# A minibinder against the cobalamin biosynthesis protein CbiX

Target, CbiX from an unclassified Actinomycetota (possibly one domain of the protein): MSSVLIVLGHGSRNPAATAQFMELVEHLRSARHEPVLPAFMELAEPGLDAAVEEAVATGATEIVVQPCFLFDGMHIRRDIPEMLSRFAAQHPAVAFRFGRPFGADPRLAGILMERAEEAACLA

Starting binder, 81 residues: GEYYEKAEFEASKLLREKFDYYADRGLEMADYIEDYKDELFEVLNKEFGISSDEYEIVAVVAIYEGPDGVYELVSYRRKEQ

Predicted complex (target, then binder):
Amino acid sequence: MSSVLIVLGHGSRNPAATAQFMELVEHLRSARHEPVLPAFMELAEPGLDAAVEEAVATGATEIVVQPCFLFDGMHIRRDIPEMLSRFAAQHPAVAFRFGRPFGADPRLAGILMERAEEAACLA
Amino acid sequence: GEYYEKAEFEASKLLREKFDYYADRGLEMADYIEDYKDELFEVLNKEFGISSDEYEIVAVVAIYEGPDGVYELVSYRRKEQ
Repeated sequence: MSSVLIVLGHGSRNPAATAQFMELVEHLRSARHEPVLPAFMELAEPGLDAAVEEAVATGATEIVVQPCFLFDGMHIRRDIPEMLSRFAAQHPAVAFRFGRPFGADPRLAGILMERAEEAACLA
Repeated sequence: GEYYEKAEFEASKLLREKFDYYADRGLEMADYIEDYKDELFEVLNKEFGISSDEYEIVAVVAIYEGPDGVYELVSYRRKEQ
């Protein structure tokens, strides 16, 4: 079994935002042995289709697409599932799994509080 | 090109376990579909009126909603004669 994690962001024309996303990908790569690939819905490369083809080319038998999105939206509820459905039909030997967004995770609330304290200079 | 109709349903314990069995062992997902075709179509027929006499399943994707919540997104098309 060869599992690949694709971390999927929305994408941005701003290179600084793309660089921040790649820093997150590097943290994930440092935390696990299995490959981690970036992908973007738009405005940056690679797109999800290119990332899936890259994973398949490396011999993946499982592809987990994990959205780096805060909440459910049309991408989560419709666009990404439709894309994954097409990819799964094109690669019938591969298991596709779609993770859930961050949602209202208490750990996320903790990060928000820390950043708000920094901005208010409440140190 | 190819358009597939889609149906999404909450996976039973059986279907979740068998999807995981094939995925975790690197088995072909086309074989999961064939081996559990009757169970998949039981849900598709009951909830959506989709008959194995007329339709074939093309692909399945696992969608996670929470620690214990898994949906299967099934792509299907009318059988060729």

The site comprises a target helix carrying Pro81 to Ala89, a loop containing Pro92 to Val94, and a strand from Ala95 to Phe98. The binder's second strand pairs with that target strand, while its first helix sits over the target's Ala95 and Arg97. All structures and binding effects described here are computational predictions, not measurements.

Each design mutates the parent sequence, meaning the best one so far, and is compared with it.

## The first helix and the second strand

The Asp20→Glu mutation is predicted to severely compromise affinity for the target. In the parent sequence, the binder's Asp20 forms a salt bridge with the target's Arg97, but the variant has no reliable binding pose. Glutamate keeps the charge and adds a methylene group, which suggests that the placement of the carboxylate matters here.

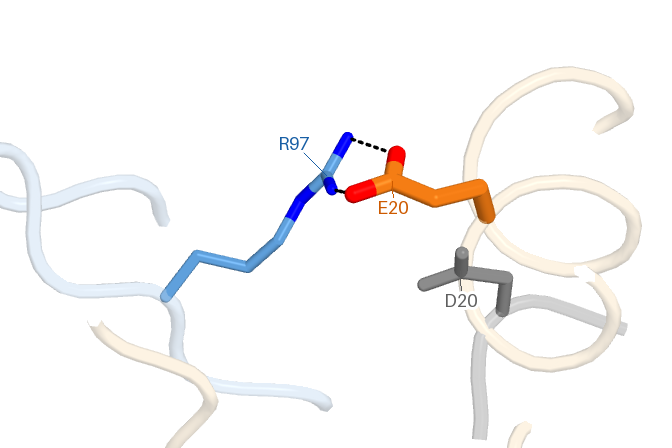
Asp20→Glu beside Arg97, with the old side chain gray, the new one orange and target residues blue. Here and below, any dashes link polar atoms that lie close in one sampled model; the text goes by what most predictions agree on, which may be fewer bonds.

The Ala59→Gln variant is expected to leave the binder far less able to bind. Ala59, on the binder's second strand, rests against Ala88 and Ala89 of the target helix. The glutamine version cannot be placed with confidence, probably because a long polar side chain has too little room where methyl groups meet.

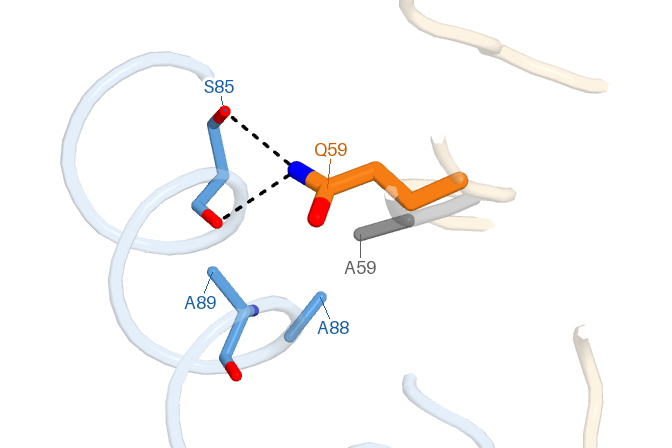
Ala59→Gln with the target's Ser85, Ala88 and Ala89.

Set against the parent sequence, the Val61→Ile variant is predicted to bind much more weakly. Val61, on the same binder strand, nestles against the target's Leu84 and Phe96. Isoleucine is also hydrophobic and β-branched, yet no dependable complex emerges, so this space may fit valine closely.

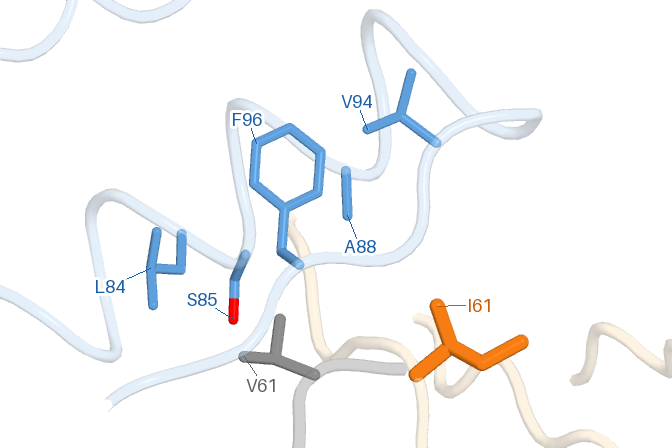
Val61→Ile among the target's Leu84, Ser85, Ala88, Val94 and Phe96.

## The strand pairing and its margins

The binder bearing Arg25→Pro, Ala62→Arg and Gly66→Asp is modelled to engage the target far less tightly. In the parent sequence, Ala62 makes backbone hydrogen bonds with the target's Phe96 and Phe98 and lies against Arg97. The binder's Arg25 and Gly66 only graze the target's Met1 and Arg100, respectively. The variant's pose is uncertain. Proline could disrupt the first helix and arginine could repel the target's Arg97, but their effects cannot be separated.

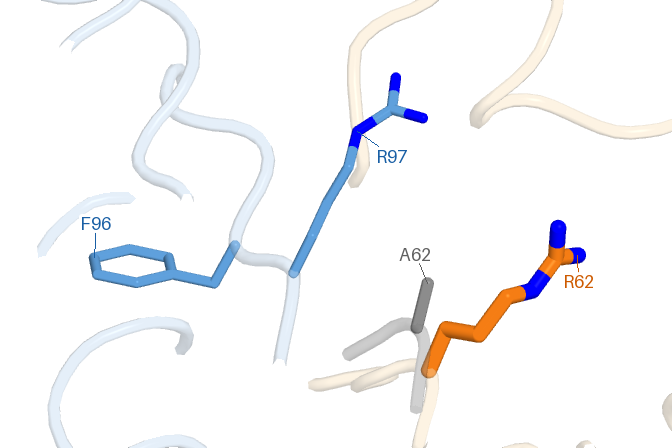
Ala62→Arg next to the target's Phe96 and Arg97.

Together, Tyr4→Phe, Glu28→Leu and Gly66→Phe sharply reduce predicted affinity. The binder's loop residues Tyr4 and Glu28 originally touch the target's Ala89 and Ala93, respectively, and Gly66 sits at the fringe. All the replacements are hydrophobic, but the design finds no convincing pose, and the responsible mutation is unknown.

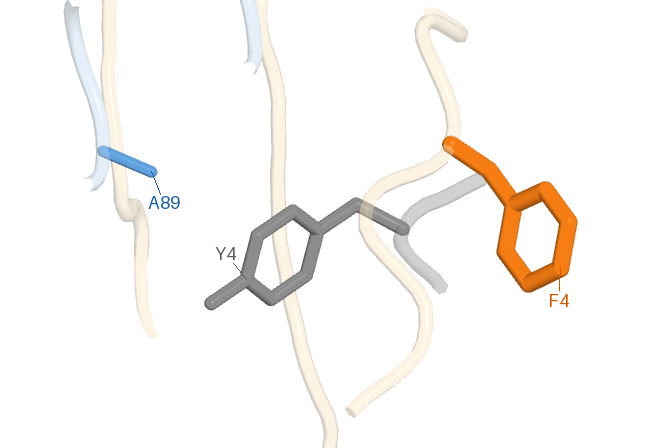
Tyr4→Phe near the target's Ala89.

## The target helix and the loop after it

The variant with Lys6→Val, Glu17→Asp and Leu73→Arg is expected to be better able to bind. On the binder's third strand, Leu73 simply packs against the target's Pro81. Arg73 keeps that contact and adds hydrogen bonds to the Pro81 backbone and to the target's Ser85, while the binder's Ser75 loses its own bond to Ser85. Lys6, on the first strand, lies against the target's Glu82 and Ser85, whereas Val6 just brushes Ser85. Neither residue at binder position 17, in the first helix, makes lasting contact.

Arginine's reach and hydrogen-bond donors offer a plausible explanation, although the gain belongs to the mutations as a group. All three enter the parent sequence.

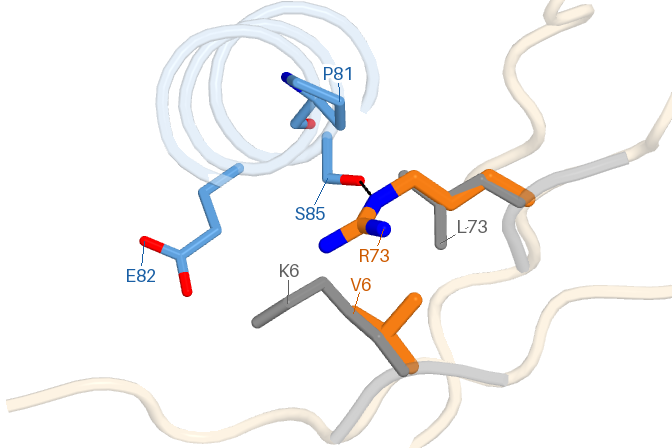
Leu73→Arg and Lys6→Val with the target's Pro81, Glu82 and Ser85.

The Ala30→Met variant and the parent sequence are predicted to bind about equally well. Ala30, in the binder's second helix, hydrogen-bonds to the target's Pro92 backbone to backbone. Methionine preserves that bond and also leans on the proline, with no evident benefit. The parent sequence keeps alanine.

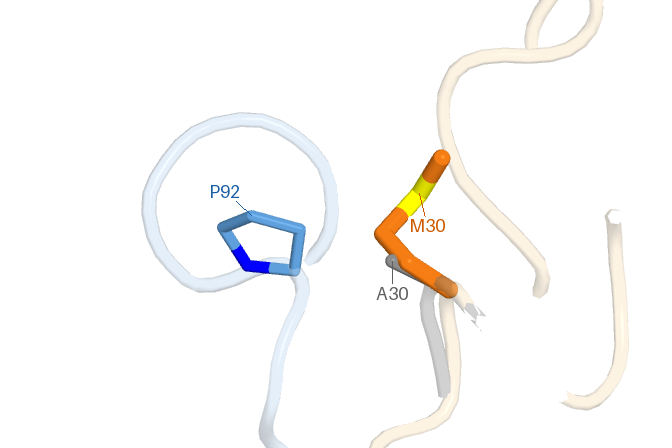
Ala30→Met beside the target's Pro92.

## Around the target strand

The binder bearing Phe19→Trp, Val58→Leu and Ala62→Met is computed to hold the target much less tightly. Phe19, in the first helix, covers the target's Ala95 and Arg97, and tryptophan extends this to Phe96. Met62 retains the backbone pairing but loses alanine's packing against Arg97. On the same binder strand, Leu58 gives up valine's faint contact with the target's Ala89. Larger side chains on both sides of Arg97 may disturb the fit, though no single mutation can be blamed.

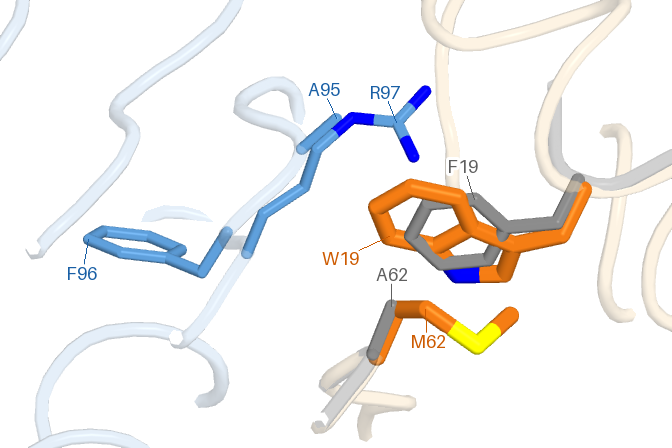
Ala62→Met and Phe19→Trp around the target's Ala95, Phe96 and Arg97.

Combining Gly26→Gln, Val61→Asn and Tyr64→Ile causes a large predicted loss of affinity. In the parent sequence, Tyr64 of the second strand packs against and hydrogen-bonds to the target's Arg97, and pairs with the Phe98 backbone. The binder's loop residue Gly26 lightly touches the target's Met1 and Thr61. No trustworthy pose results. Isoleucine lacks tyrosine's ring and hydroxyl, and Asn61 would bring a polar amide to the target's Leu84 and Phe96, so either could contribute.

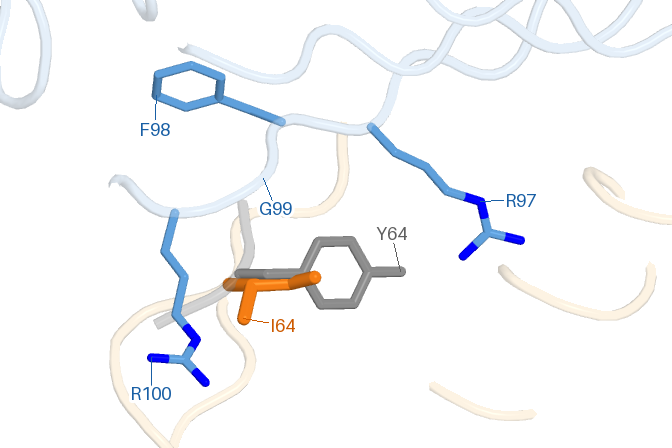
Tyr64→Ile near the target's Arg97, Phe98, Gly99 and Arg100, with the variant overlaid on the earlier design's pose.

The variant with Phe19→Trp, Val61→Tyr and Ala62→Asp is expected to be far less able to bind. It alters the binder's contacts with the target's Leu84 and Ala95 to Arg97 at once, and its placement is unresolved. Tyrosine seems too large for a space that does not accept isoleucine. Aspartate could in principle attract Arg97, but it is a poor strand former. These remain untested individual explanations for a joint result.

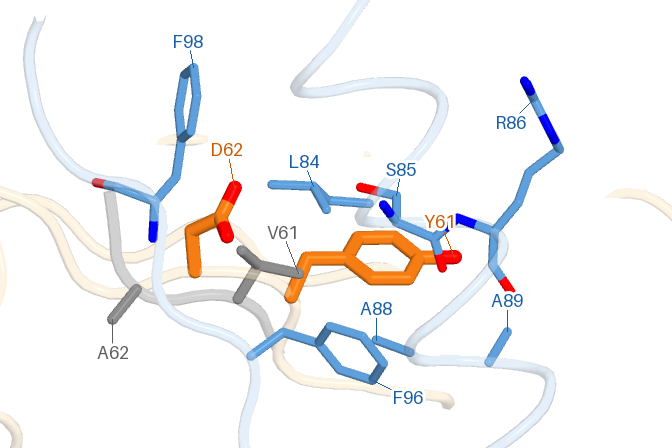
Val61→Tyr and Ala62→Asp overlaid on the earlier design's pose, near target residues including Leu84, Ala88, Phe96 and Phe98.

Compared with the parent sequence, the design with Tyr4→Leu, Glu28→Phe and Ala30→Ser is predicted to bind far more weakly. The original binder residues meet the target's Ala89, Ala93 and Pro92, respectively, and the variant has no well-defined pose. Like the earlier design containing Leu28, it both replaces Tyr4 and puts a bulky hydrophobic group at position 28, so the two suspects cannot be told apart.

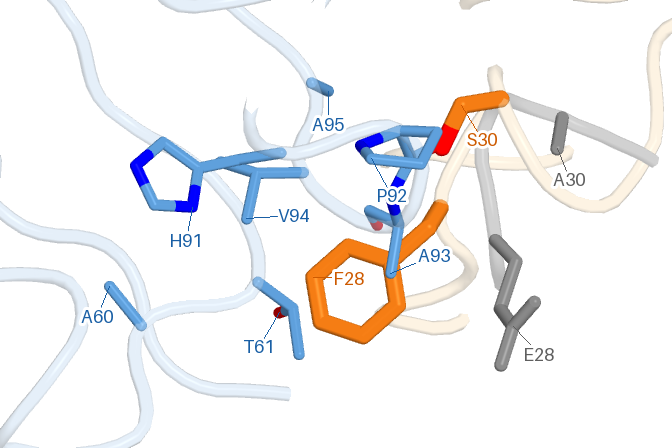
Glu28→Phe and Ala30→Ser overlaid on the earlier design's pose, near target residues including Thr61, Pro92, Ala93 and Ala95.

## The first helix and the third strand

The binder bearing Arg25→Asn is modelled to engage the target much less tightly. Arg25 only skims the target's Met1, and asparagine makes no persistent contact. So small a change at the interface does not explain the size of the loss. Asparagine, like the proline tried here, favors helices less than arginine does, so the cause may lie within the binder.

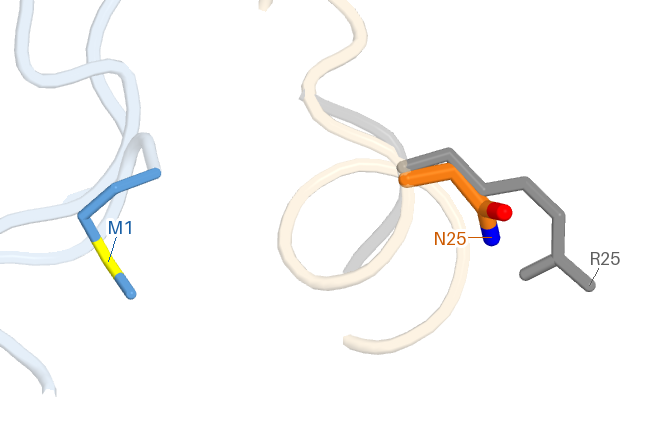
Arg25→Asn near the target's Met1.

The Asp20→Tyr mutation greatly lowers predicted affinity. Tyrosine packs against the target's Arg97, but aspartate's salt bridge is gone. Taken with the glutamate result, this suggests that binder position 20 needs both a negative charge and a short side chain.

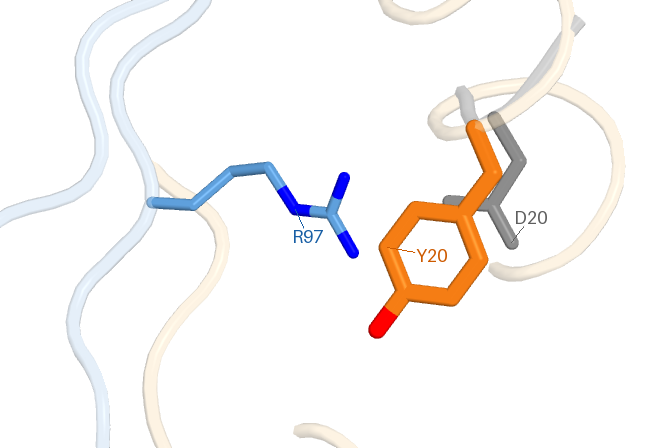
Asp20→Tyr against the target's Arg97.

The Phe19→Ala variant is expected to leave the binder far less able to bind. Removing the ring takes away the surface that covers the target's Ala95 and Arg97, and no credible pose remains. A methyl group probably cannot fill that space, and the ring may also support the binder's own fold.

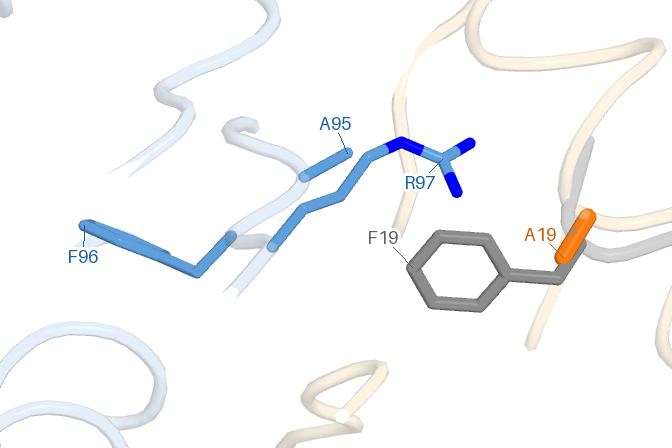
Phe19→Ala with the target's Ala95, Phe96 and Arg97.

Next to the parent sequence, the Arg73→Phe variant is predicted to bind much more weakly. Phenylalanine lies against the target's Pro81 and Glu82 but cannot make arginine's hydrogen bonds to Pro81 and Ser85. The binder's Ala62 also loses its packing against the target's Arg97. This supports the idea that polar contacts from position 73 are worth more than nonpolar packing alone.

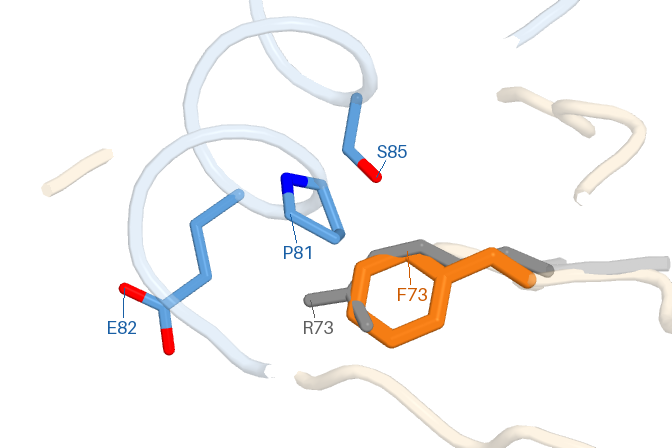
Arg73→Phe beside the target's Pro81, Glu82 and Ser85.

## The target loop and its neighbors

The binder bearing Glu28→Ser is computed to engage the target more tightly. Serine touches the target's Ala93, as glutamate does, and the visible change is next door. The binder's Met29 shifts its backbone hydrogen bond from the target's Pro92 to Ala93 and now packs against Ala93 too. A small, uncharged residue may let the binder loop settle closer to the target loop. Ser28 joins the parent sequence.

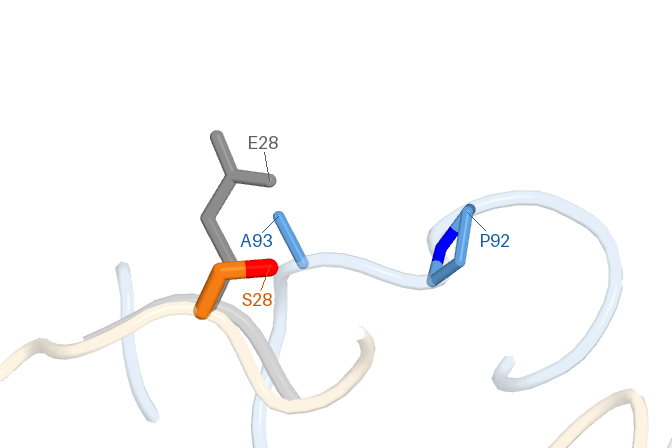
Glu28→Ser by the target's Pro92 and Ala93.

The Phe19→Lys mutation is predicted to cut affinity drastically. The binder's ring over the target's Ala95 and Arg97 gives way to a flexible, charged chain, and the complex can no longer be modelled reliably. Repulsion from Arg97 may contribute, but alanine also fares badly, so loss of the ring is the simpler inference.

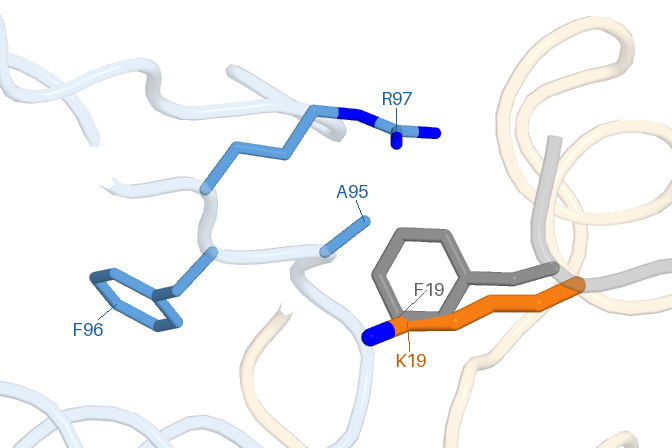
Phe19→Lys with the target's Ala95, Phe96 and Arg97.

The variant with Tyr4→Gln, Met29→Tyr and Arg73→Lys is expected to be much less able to bind. In the parent sequence, Met29 of the second helix lies along the target's Ala93, Val94 and Ala95, while Tyr4 and Arg73 meet the target helix. The variant yields no secure pose. A rigid tyrosine may not follow the surface as methionine does, and lysine may not bridge Pro81 and Ser85, but no mutation is isolated.

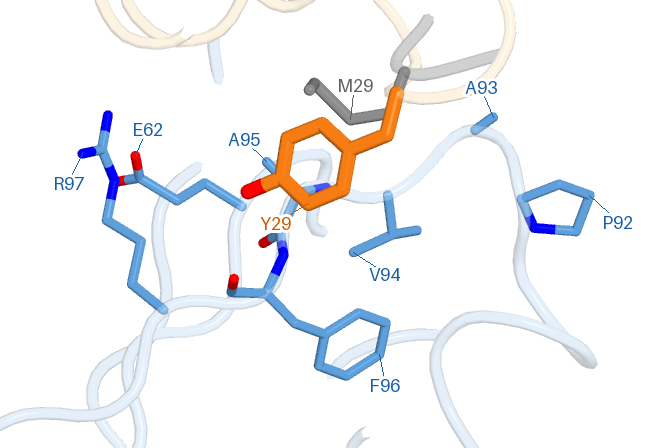
Met29→Tyr overlaid on the earlier design's pose, near the target's Glu62 and Pro92 to Arg97.

## The whole interface

The best design carries Lys6→Val, Glu17→Asp, Glu28→Ser and Leu73→Arg. It is predicted to bind far better than the starting binder, and its interface is modelled with confidence.

Final sequence: GEYYEVAEFEASKLLRDKFDYYADRGLSMADYIEDYKDELFEVLNKEFGISSDEYEIVAVVAIYEGPDGVYERVSYRRKEQ

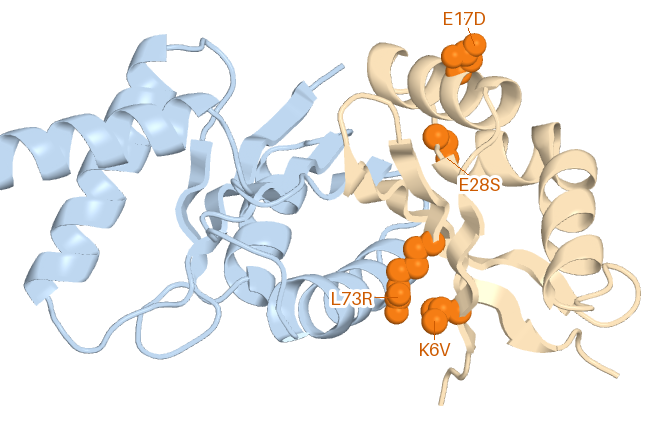
The final complex, with the target pale blue, the binder pale orange and side chains that differ from the start as orange spheres.

The predictions favor a binder that pairs with the target's Phe96 and Phe98 through the backbone of positions 62 and 64, and surrounds Arg97 with complementary side chains. These are phenylalanine at 19 and aspartate at 20, both supported by single mutations, along with Asp24, Ala62 and Tyr64, whose individual contributions are untested.

Against the target helix, they favor compact nonpolar residues, alanine at 59 and valine at 61, plus an arginine at 73 that hydrogen-bonds to Pro81 and Ser85. The binder's Ile63 and Tyr4 supply further packing. At the target loop, a small serine at 28 is preferred, with Met29 lying along Ala93 to Ala95, while position 30 accepts alanine or methionine.

The changes predicted to be costly are added bulk at 59 or 61, a longer or uncharged side chain at 20, loss of the ring at 19, phenylalanine in place of Arg73 and asparagine in place of Arg25. Even a conservative mutation can be too much for this site, and a new contact does not by itself improve predicted binding.